# Tuning a helical minibinder against prefoldin subunit 2

The target is prefoldin subunit 2 from Saprolegniaceae, part of a chaperone that delivers unfolded proteins to a chaperonin. The site runs along two long helices and onto neighboring strands, mixing hydrophobic patches with charged side chains.

Target sequence: MAEAQLNEQQVIATYKGMRNEVRQLAEKHAELELELHEHQRVADTLKGYDGSRRAFRMVGGVLVERTVAEVLPAVASNAEGIQKLIVQVADLLKQKEAAANAWQAQYNIRSQ

Starting binder, with 64 residues and two helices: MSPLEELLEAAFDIAEDGPEIFRRLDELPDGGDLRELVDEFMEERRERRRAFRRAVRRFLRAER

In silico complex, binder last:
Amino acid sequence: MAEAQLNEQQVIATYKGMRNEVRQLAEKHAELELELHEHQRVADTLKGYDGSRRAFRMVGGVLVERTVAEVLPAVASNAEGIQKLIVQVADLLKQKEAAANAWQAQYNIRSQ
Amino acid sequence: MSPLEELLEAAFDIAEDGPEIFRRLDELPDGGDLRELVDEFMEERRERRRAFRRAVRRFLRAER
Repeated sequence: MAEAQLNEQQVIATYKGMRNEVRQLAEKHAELELELHEHQRVADTLKGYDGSRRAFRMVGGVLVERTVAEVLPAVASNAEGIQKLIVQVADLLKQKEAAANAWQAQYNIRSQ
Repeated sequence: MSPLEELLEAAFDIAEDGPEIFRRLDELPDGGDLRELVDEFMEERRERRRAFRRAVRRFLRAER
């Protein structure tokens, strides 16, 4: 079974596509990290507040109460979810970087 | 609306995002498209995420 041999244009285009994917994934990773940091800062700060501190909001004619005691576990739980996603994305990013590096080495592509 | 009140509102609006991402990650099959999951999750909550970030920045600025 013969595999088609890639020409130089195809090799370079594939590499650029891999690098672009790595860049886009790294941007998503950075966005998630920022969001995690914001959650952690808020959770730490809210721990210093009286849990009964509250706000009220009218929703469809009904007054809805929000308290620090209610929000703090939600923020913490949300932070945990974001952290788990970051770990998964970091692992994927590593895999994509390794794949791009292997392609570059296999075809002796110079970095631009 | 005070910085704390805005933060509490924004935090409550995103409160289901954590449980939801855990569920989607648990349901993602081996070899499933994690990139697509991340893109969809971030786009679906784009406005809530922006509101939360704004509320956090305002709240933390008011704290010192």

All structures and binding effects here are predicted by computation, not measured. Each candidate modifies the current lead, initially the starting binder, and substituted residues always belong to the binder.

## 1. Leu34 to Tyr

Leu34, on the binder's second helix, rests against target Gln88 and Leu92. With Tyr, computed binding goes down. The ring keeps both neighbors and hydrogen bonds to the Gln88 backbone, while binder Arg35 loses its hydrogen bond to target Gln24. The extra bulk may cost more than the new bond returns.

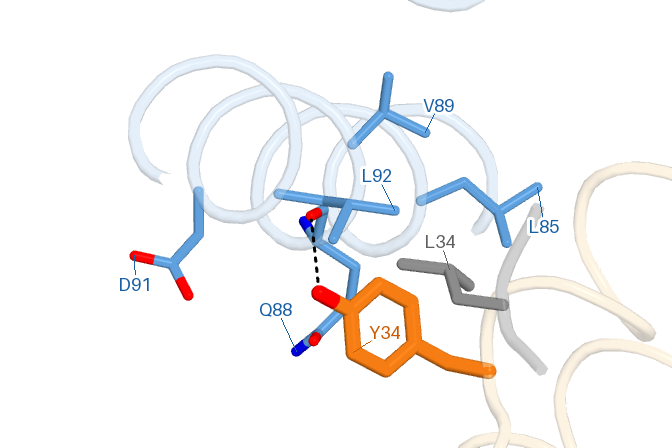
Leu34 to Tyr near target Gln88 and Leu92, with the old side chain gray, the new one orange and target residues blue. In every panel, a dashed line is a polar contact in that particular model; the text counts only contacts that most of the models share.

## 2. Glu5 to Gln and Ile14 to Phe

On the first helix, Glu5 touches target Ala55 and Ile14 touches target His39. Computed binding goes down sharply. Gln5 adds a hydrogen bond to the backbone of target Phe56 and Phe14 reaches target Glu35, but binder Glu9 loses its salt bridge to target Arg57. Either the lost charge or the larger ring could be responsible.

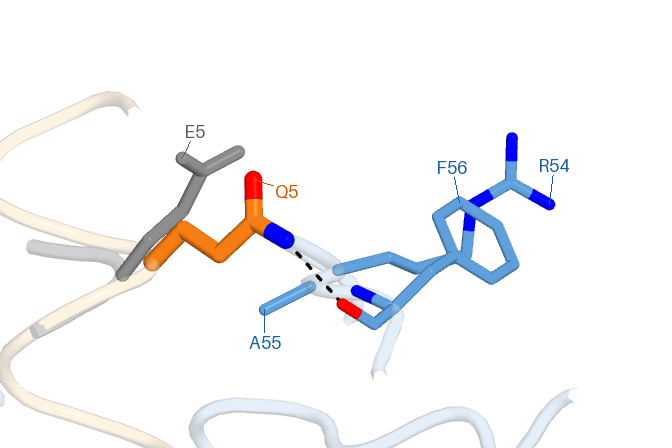
Glu5 to Gln beside target Arg54, Ala55 and Phe56.

## 3. Ala11 to Ile and Leu25 to Ile

Ala11 grazes target Val71 and Val75, while Leu25, further along the first helix, meets target Lys84, Leu85 and Gln88. Computed binding holds about steady. Ile11 settles against both valines, but Ile25 keeps only Leu85, so a packing gain may offset a loss.

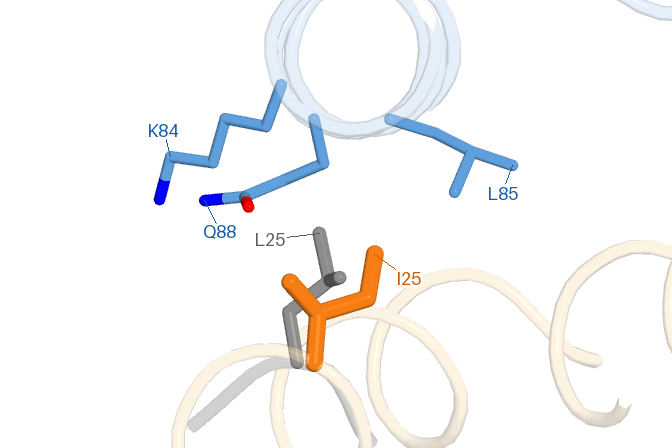
Leu25 to Ile beside target Lys84, Leu85 and Gln88.

## 4. Gly18 to Ser and Met42 to Leu

The backbone of Gly18, in the first helix, hydrogen bonds to target Asn78. Met42, in the second, lies against target Glu31 and Leu32. The pair leaves computed binding essentially unchanged. Ser18 still bonds to Asn78, and Leu42 keeps both partners and adds target Lys28, suggesting that each does its predecessor's job.

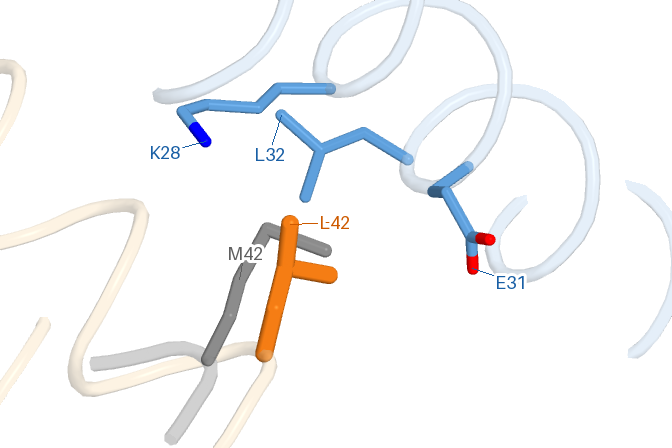
Met42 to Leu among target Lys28, Glu31 and Leu32.

## 5. Leu34 to Trp

This candidate replaces the leucine beside target Gln88 and Leu92 with an indole. Computed binding goes down steeply. Trp34 keeps those contacts and adds target Val89, while binder Arg35 again releases target Gln24. Trp fares worse than Tyr, which suggests limited room here.

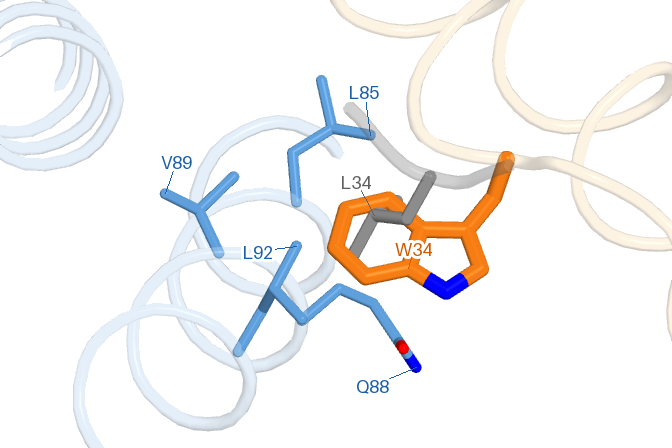
Leu34 to Trp near target Gln88, Val89 and Leu92.

## 6. Leu34 to Ser

The same leucine, touching target Gln88 and Leu92, now becomes small and polar. Computed binding hardly moves. Ser34 retains only Gln88, and the bond from binder Arg35 to target Gln24 disappears here too. That loss alone therefore cannot explain the aromatic results, and bulk is the likelier cause.

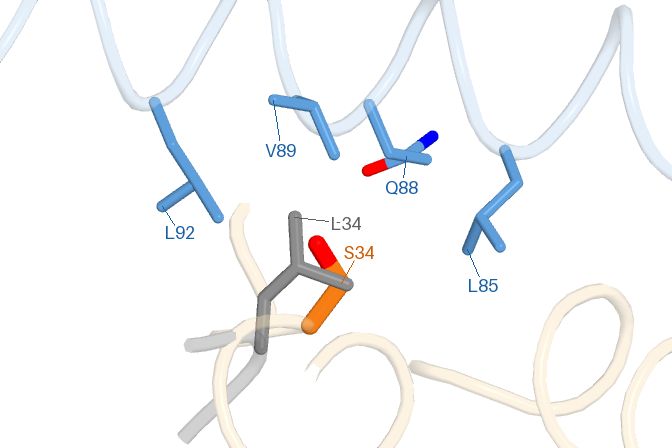
Leu34 to Ser near target Gln88, Val89 and Leu92.

## 7. Leu25 to Gln and Glu63 to Ile

Leu25 contacts target Lys84, Leu85 and Gln88, and Glu63, near the binder's C-terminus, hydrogen bonds to target Tyr49. Together the substitutions send computed binding down. Gln25 keeps its neighbors and hydrogen bonds to Gln88, whereas Ile63 only brushes target Thr45 and Tyr49. Partly burying an amide or losing the tyrosine bond could explain the decline.

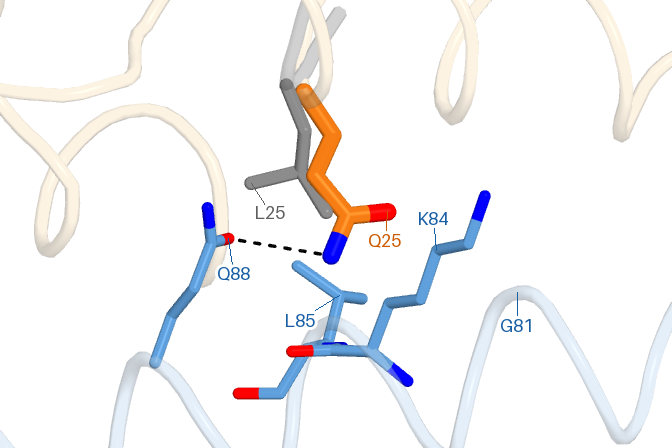
Leu25 to Gln beside target Lys84, Leu85 and Gln88.

## 8. Leu7 to Tyr and Asp13 to Ser

In the first helix, Leu7 sits against target Val42 and Asp13 forms a salt bridge with target Arg57. Computed binding goes down by a wide margin. Tyr7 extends to target Thr45, and Ser13 holds Arg57 with a hydrogen bond instead. Binder Leu8 loses target Arg54 and Val71, hinting that the ring displaces its neighbor, though the lost charge pair may also matter.

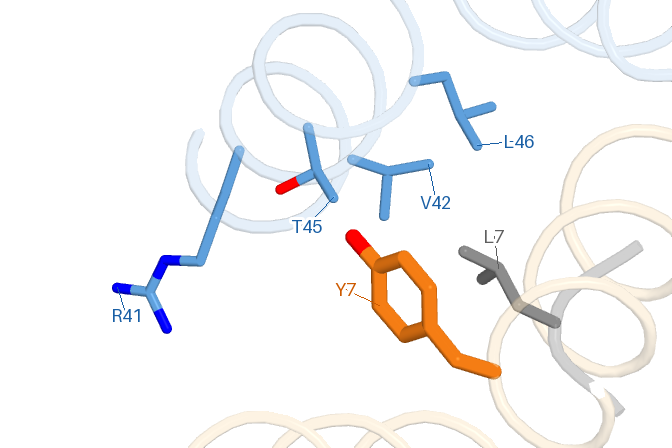
Leu7 to Tyr near target Val42, Thr45 and Leu46.

## 9. Glu5 to Trp and Glu63 to Trp

These glutamates lie near the binder's termini, touching target Ala55 and Tyr49 respectively. Computed binding goes far down. Neither tryptophan finds a stable partner, and the binder shifts, pulling its Leu4 away from target Tyr49 and Arg53. Large rings may fit these edge positions poorly, but their effects cannot be separated.

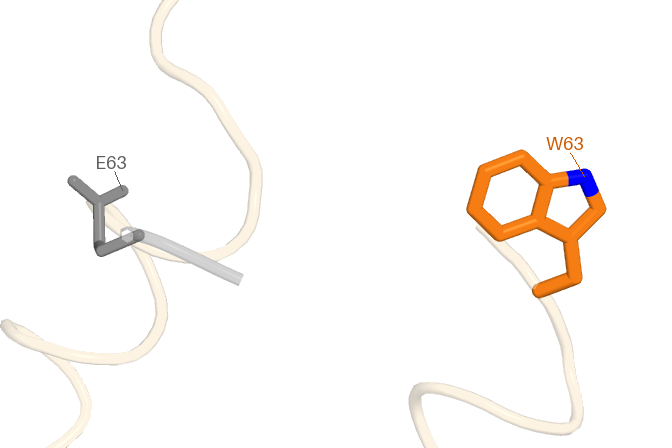
Glu63 to Trp, with the old binder overlaid on the new pose and no target residue near enough to draw.

## 10. Leu7 to Asn

Here Leu7, the neighbor of target Val42, changes alone. Computed binding goes down heavily. Asn7 hydrogen bonds to target Arg53 in a shifted pose, and binder Leu4 and Glu5 lose their original contacts. A polar amide probably suits the hydrophobic surface around Val42 poorly, favoring another arrangement.

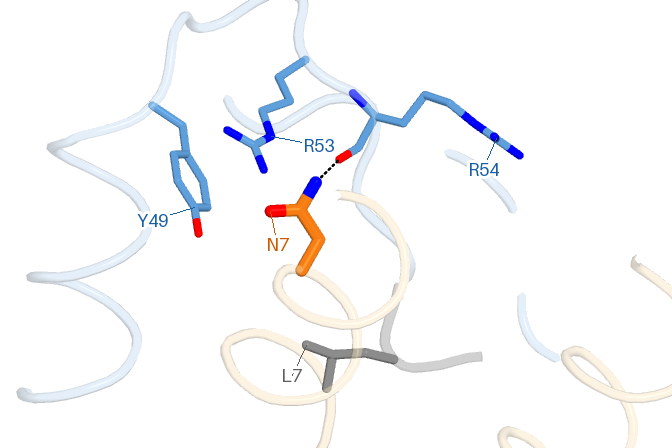
Leu7 to Asn near target Tyr49, Arg53 and Arg54, with the old binder overlaid on the new pose.

## 11. Leu7 to Phe and Arg45 to Pro

Leu7 touches target Val42, while Arg45, midway along the second helix, pairs with target Glu35. Computed binding goes down drastically. The binder cannot be placed reliably, so its new contacts are unknown. Proline removes the charge and probably disrupts the helix, although Phe7 may contribute too.

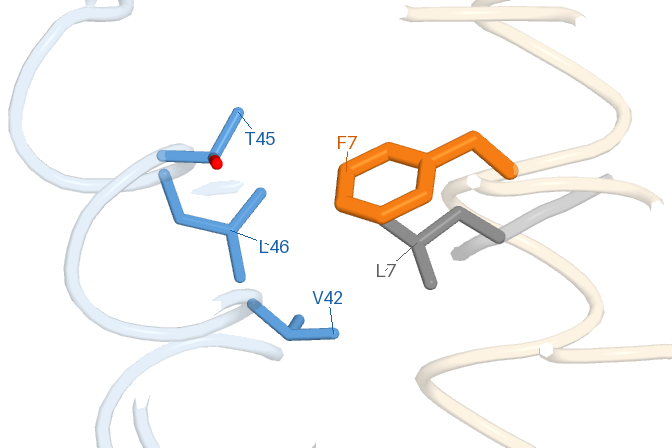
Leu7 to Phe with target Val42, Thr45 and Leu46.

## 12. Leu60 to Ile

Leu60, late in the second helix, leans on target Arg41. Computed binding stays about level. Ile60 preserves that contact, although binder Val56 loses its packing against target Val42. The position seems tolerant of different branching, and the starting binder remains the current lead.

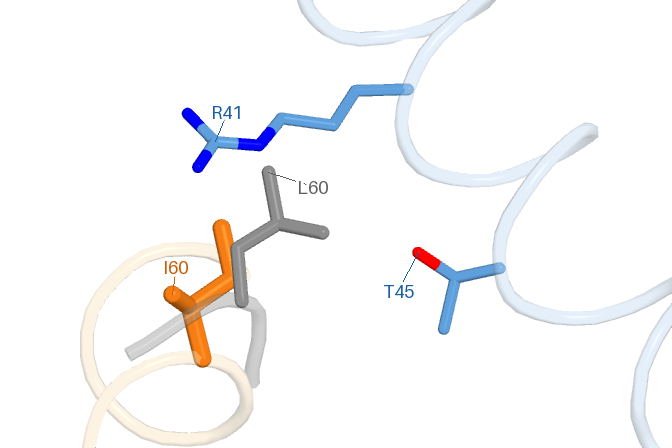
Leu60 to Ile beside target Arg41 and Thr45.

## 13. Glu5 to Asp

Glu5, against Ala55 on a target strand, is shortened by one methylene and keeps its charge. Computed binding goes up, making this candidate the current lead.

Asp5 only lightly touches target Arg53, but contacts change along the first helix. Binder Phe12 and Ala15 gain target Arg57 and Val75 respectively, binder Glu16 takes over the Arg57 salt bridge from Glu9, and binder Leu7 leaves target Val42. The benefit may come from this resettling, since Asp5's own contact explains little.

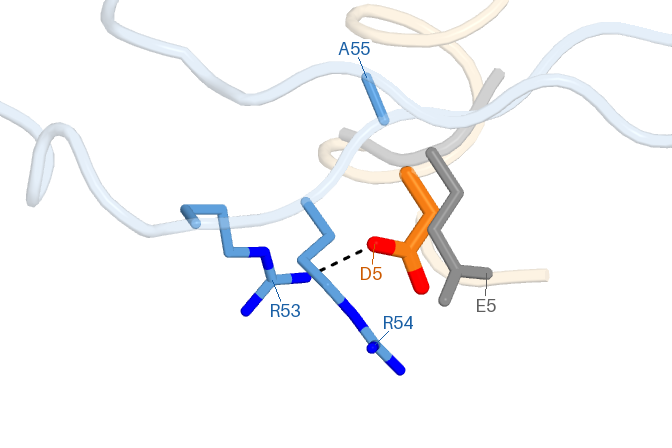
Glu5 to Asp beside target Arg53, Arg54 and Ala55.

## 14. Glu9 to Leu and Val56 to Ile

With Asp5 in place, Glu9 on the first helix touches target Phe56, and Val56 on the second scarcely reaches target Val42. Computed binding goes up, and both substitutions join Asp5 in the current lead.

Leu9 nestles among target Phe56, Arg57, Met58 and Leu63, while Ile56 meets target Glu38 and Val42. Leucine plausibly suits that largely nonpolar strand patch better than a carboxylate, and isoleucine may fill a small gap. Neither can be credited alone.

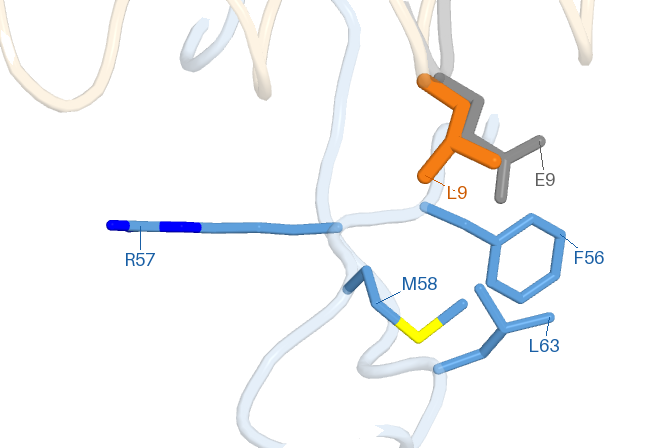
Glu9 to Leu among target Phe56, Arg57, Met58 and Leu63.

## 15. Phe52 to Leu

Phe52, on the second helix, spans target Glu38, His39 and Val42. With Leu, computed binding goes down sharply. The binder moves, Leu52 ends up against target Met58, and binder Leu4 loses target Tyr49 and Arg53. The broad ring appears to anchor the pose in a way leucine cannot.

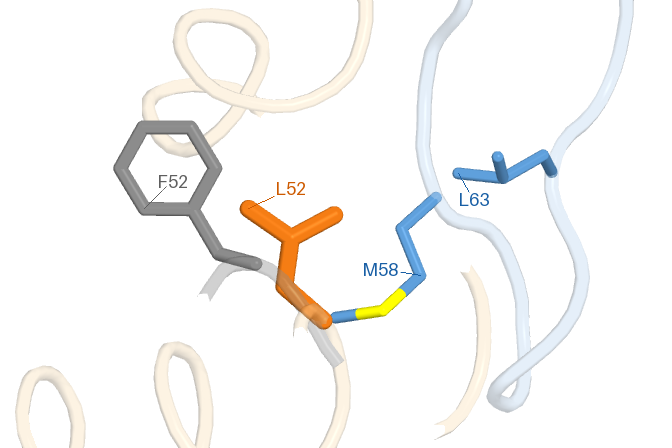
Phe52 to Leu near target Met58 and Leu63, with the old binder overlaid on the new pose.

## 16. Phe12 to Asp and Leu60 to Asp

Phe12, on the first helix, covers target Arg57, Arg66, Glu70, Val71 and Ala74, while Leu60 now just skims target Arg41. Computed binding is little changed, so neither substitution is kept. Asp12 forms salt bridges with Arg57 and Arg66, and Asp60 with Arg41. Charge pairing may compensate for the lost hydrophobic surface.

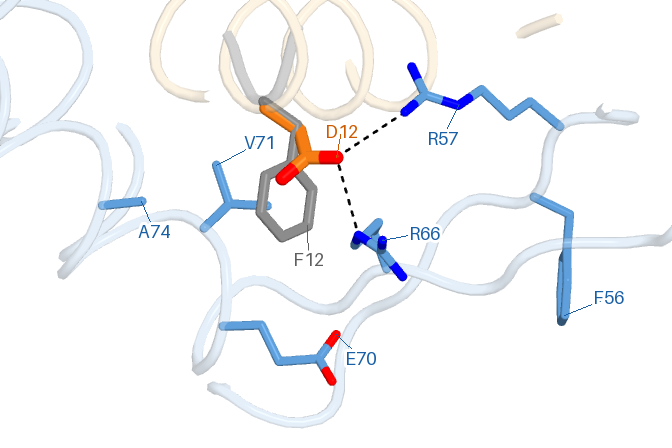
Phe12 to Asp near target Arg57, Arg66 and Val71.

## The resulting design and what the target favors

The best design is candidate 14, which carries Glu5 to Asp, Glu9 to Leu and Val56 to Ile. Its computed binding is far above the starting binder's, and its interface is predicted with confidence.

Final sequence: MSPLDELLLAAFDIAEDGPEIFRRLDELPDGGDLRELVDEFMEERRERRRAFRRAIRRFLRAER

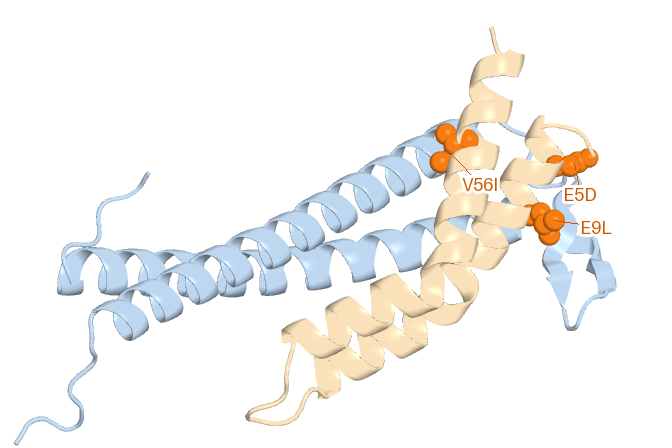
The whole complex, with the target pale blue, the binder pale orange and the substituted Asp5, Leu9 and Ile56 side chains as orange spheres.

The predictions favor hydrophobic packing from both binder helices. On the first, Leu8 meets target Leu46, Val68 and Val71, and Leu9 covers the strand patch around target Met58. On the second, aromatic Phe52 and aliphatic Ile56 sit over target Glu38 and Val42, though the benefit of Leu9 and Ile56 is seen only jointly. Binder Leu25, Val38 and Phe41 gather around target Leu85.

Complementary charges flank this packing. A short acid is favored at binder position 5, which forms a salt bridge with target Arg53 in the final model. Binder Glu16 and Asp39 pair with target Arg57 and Lys28, and binder Arg45 and Arg53 face target Glu31, Glu35 and Glu38.

The predictions argue against large aromatics at binder position 34, Asn at 7 and Leu at 52. Rings at 7, tryptophans at 5 and 63, and proline at 45 also look unfavorable, though that evidence comes from paired substitutions.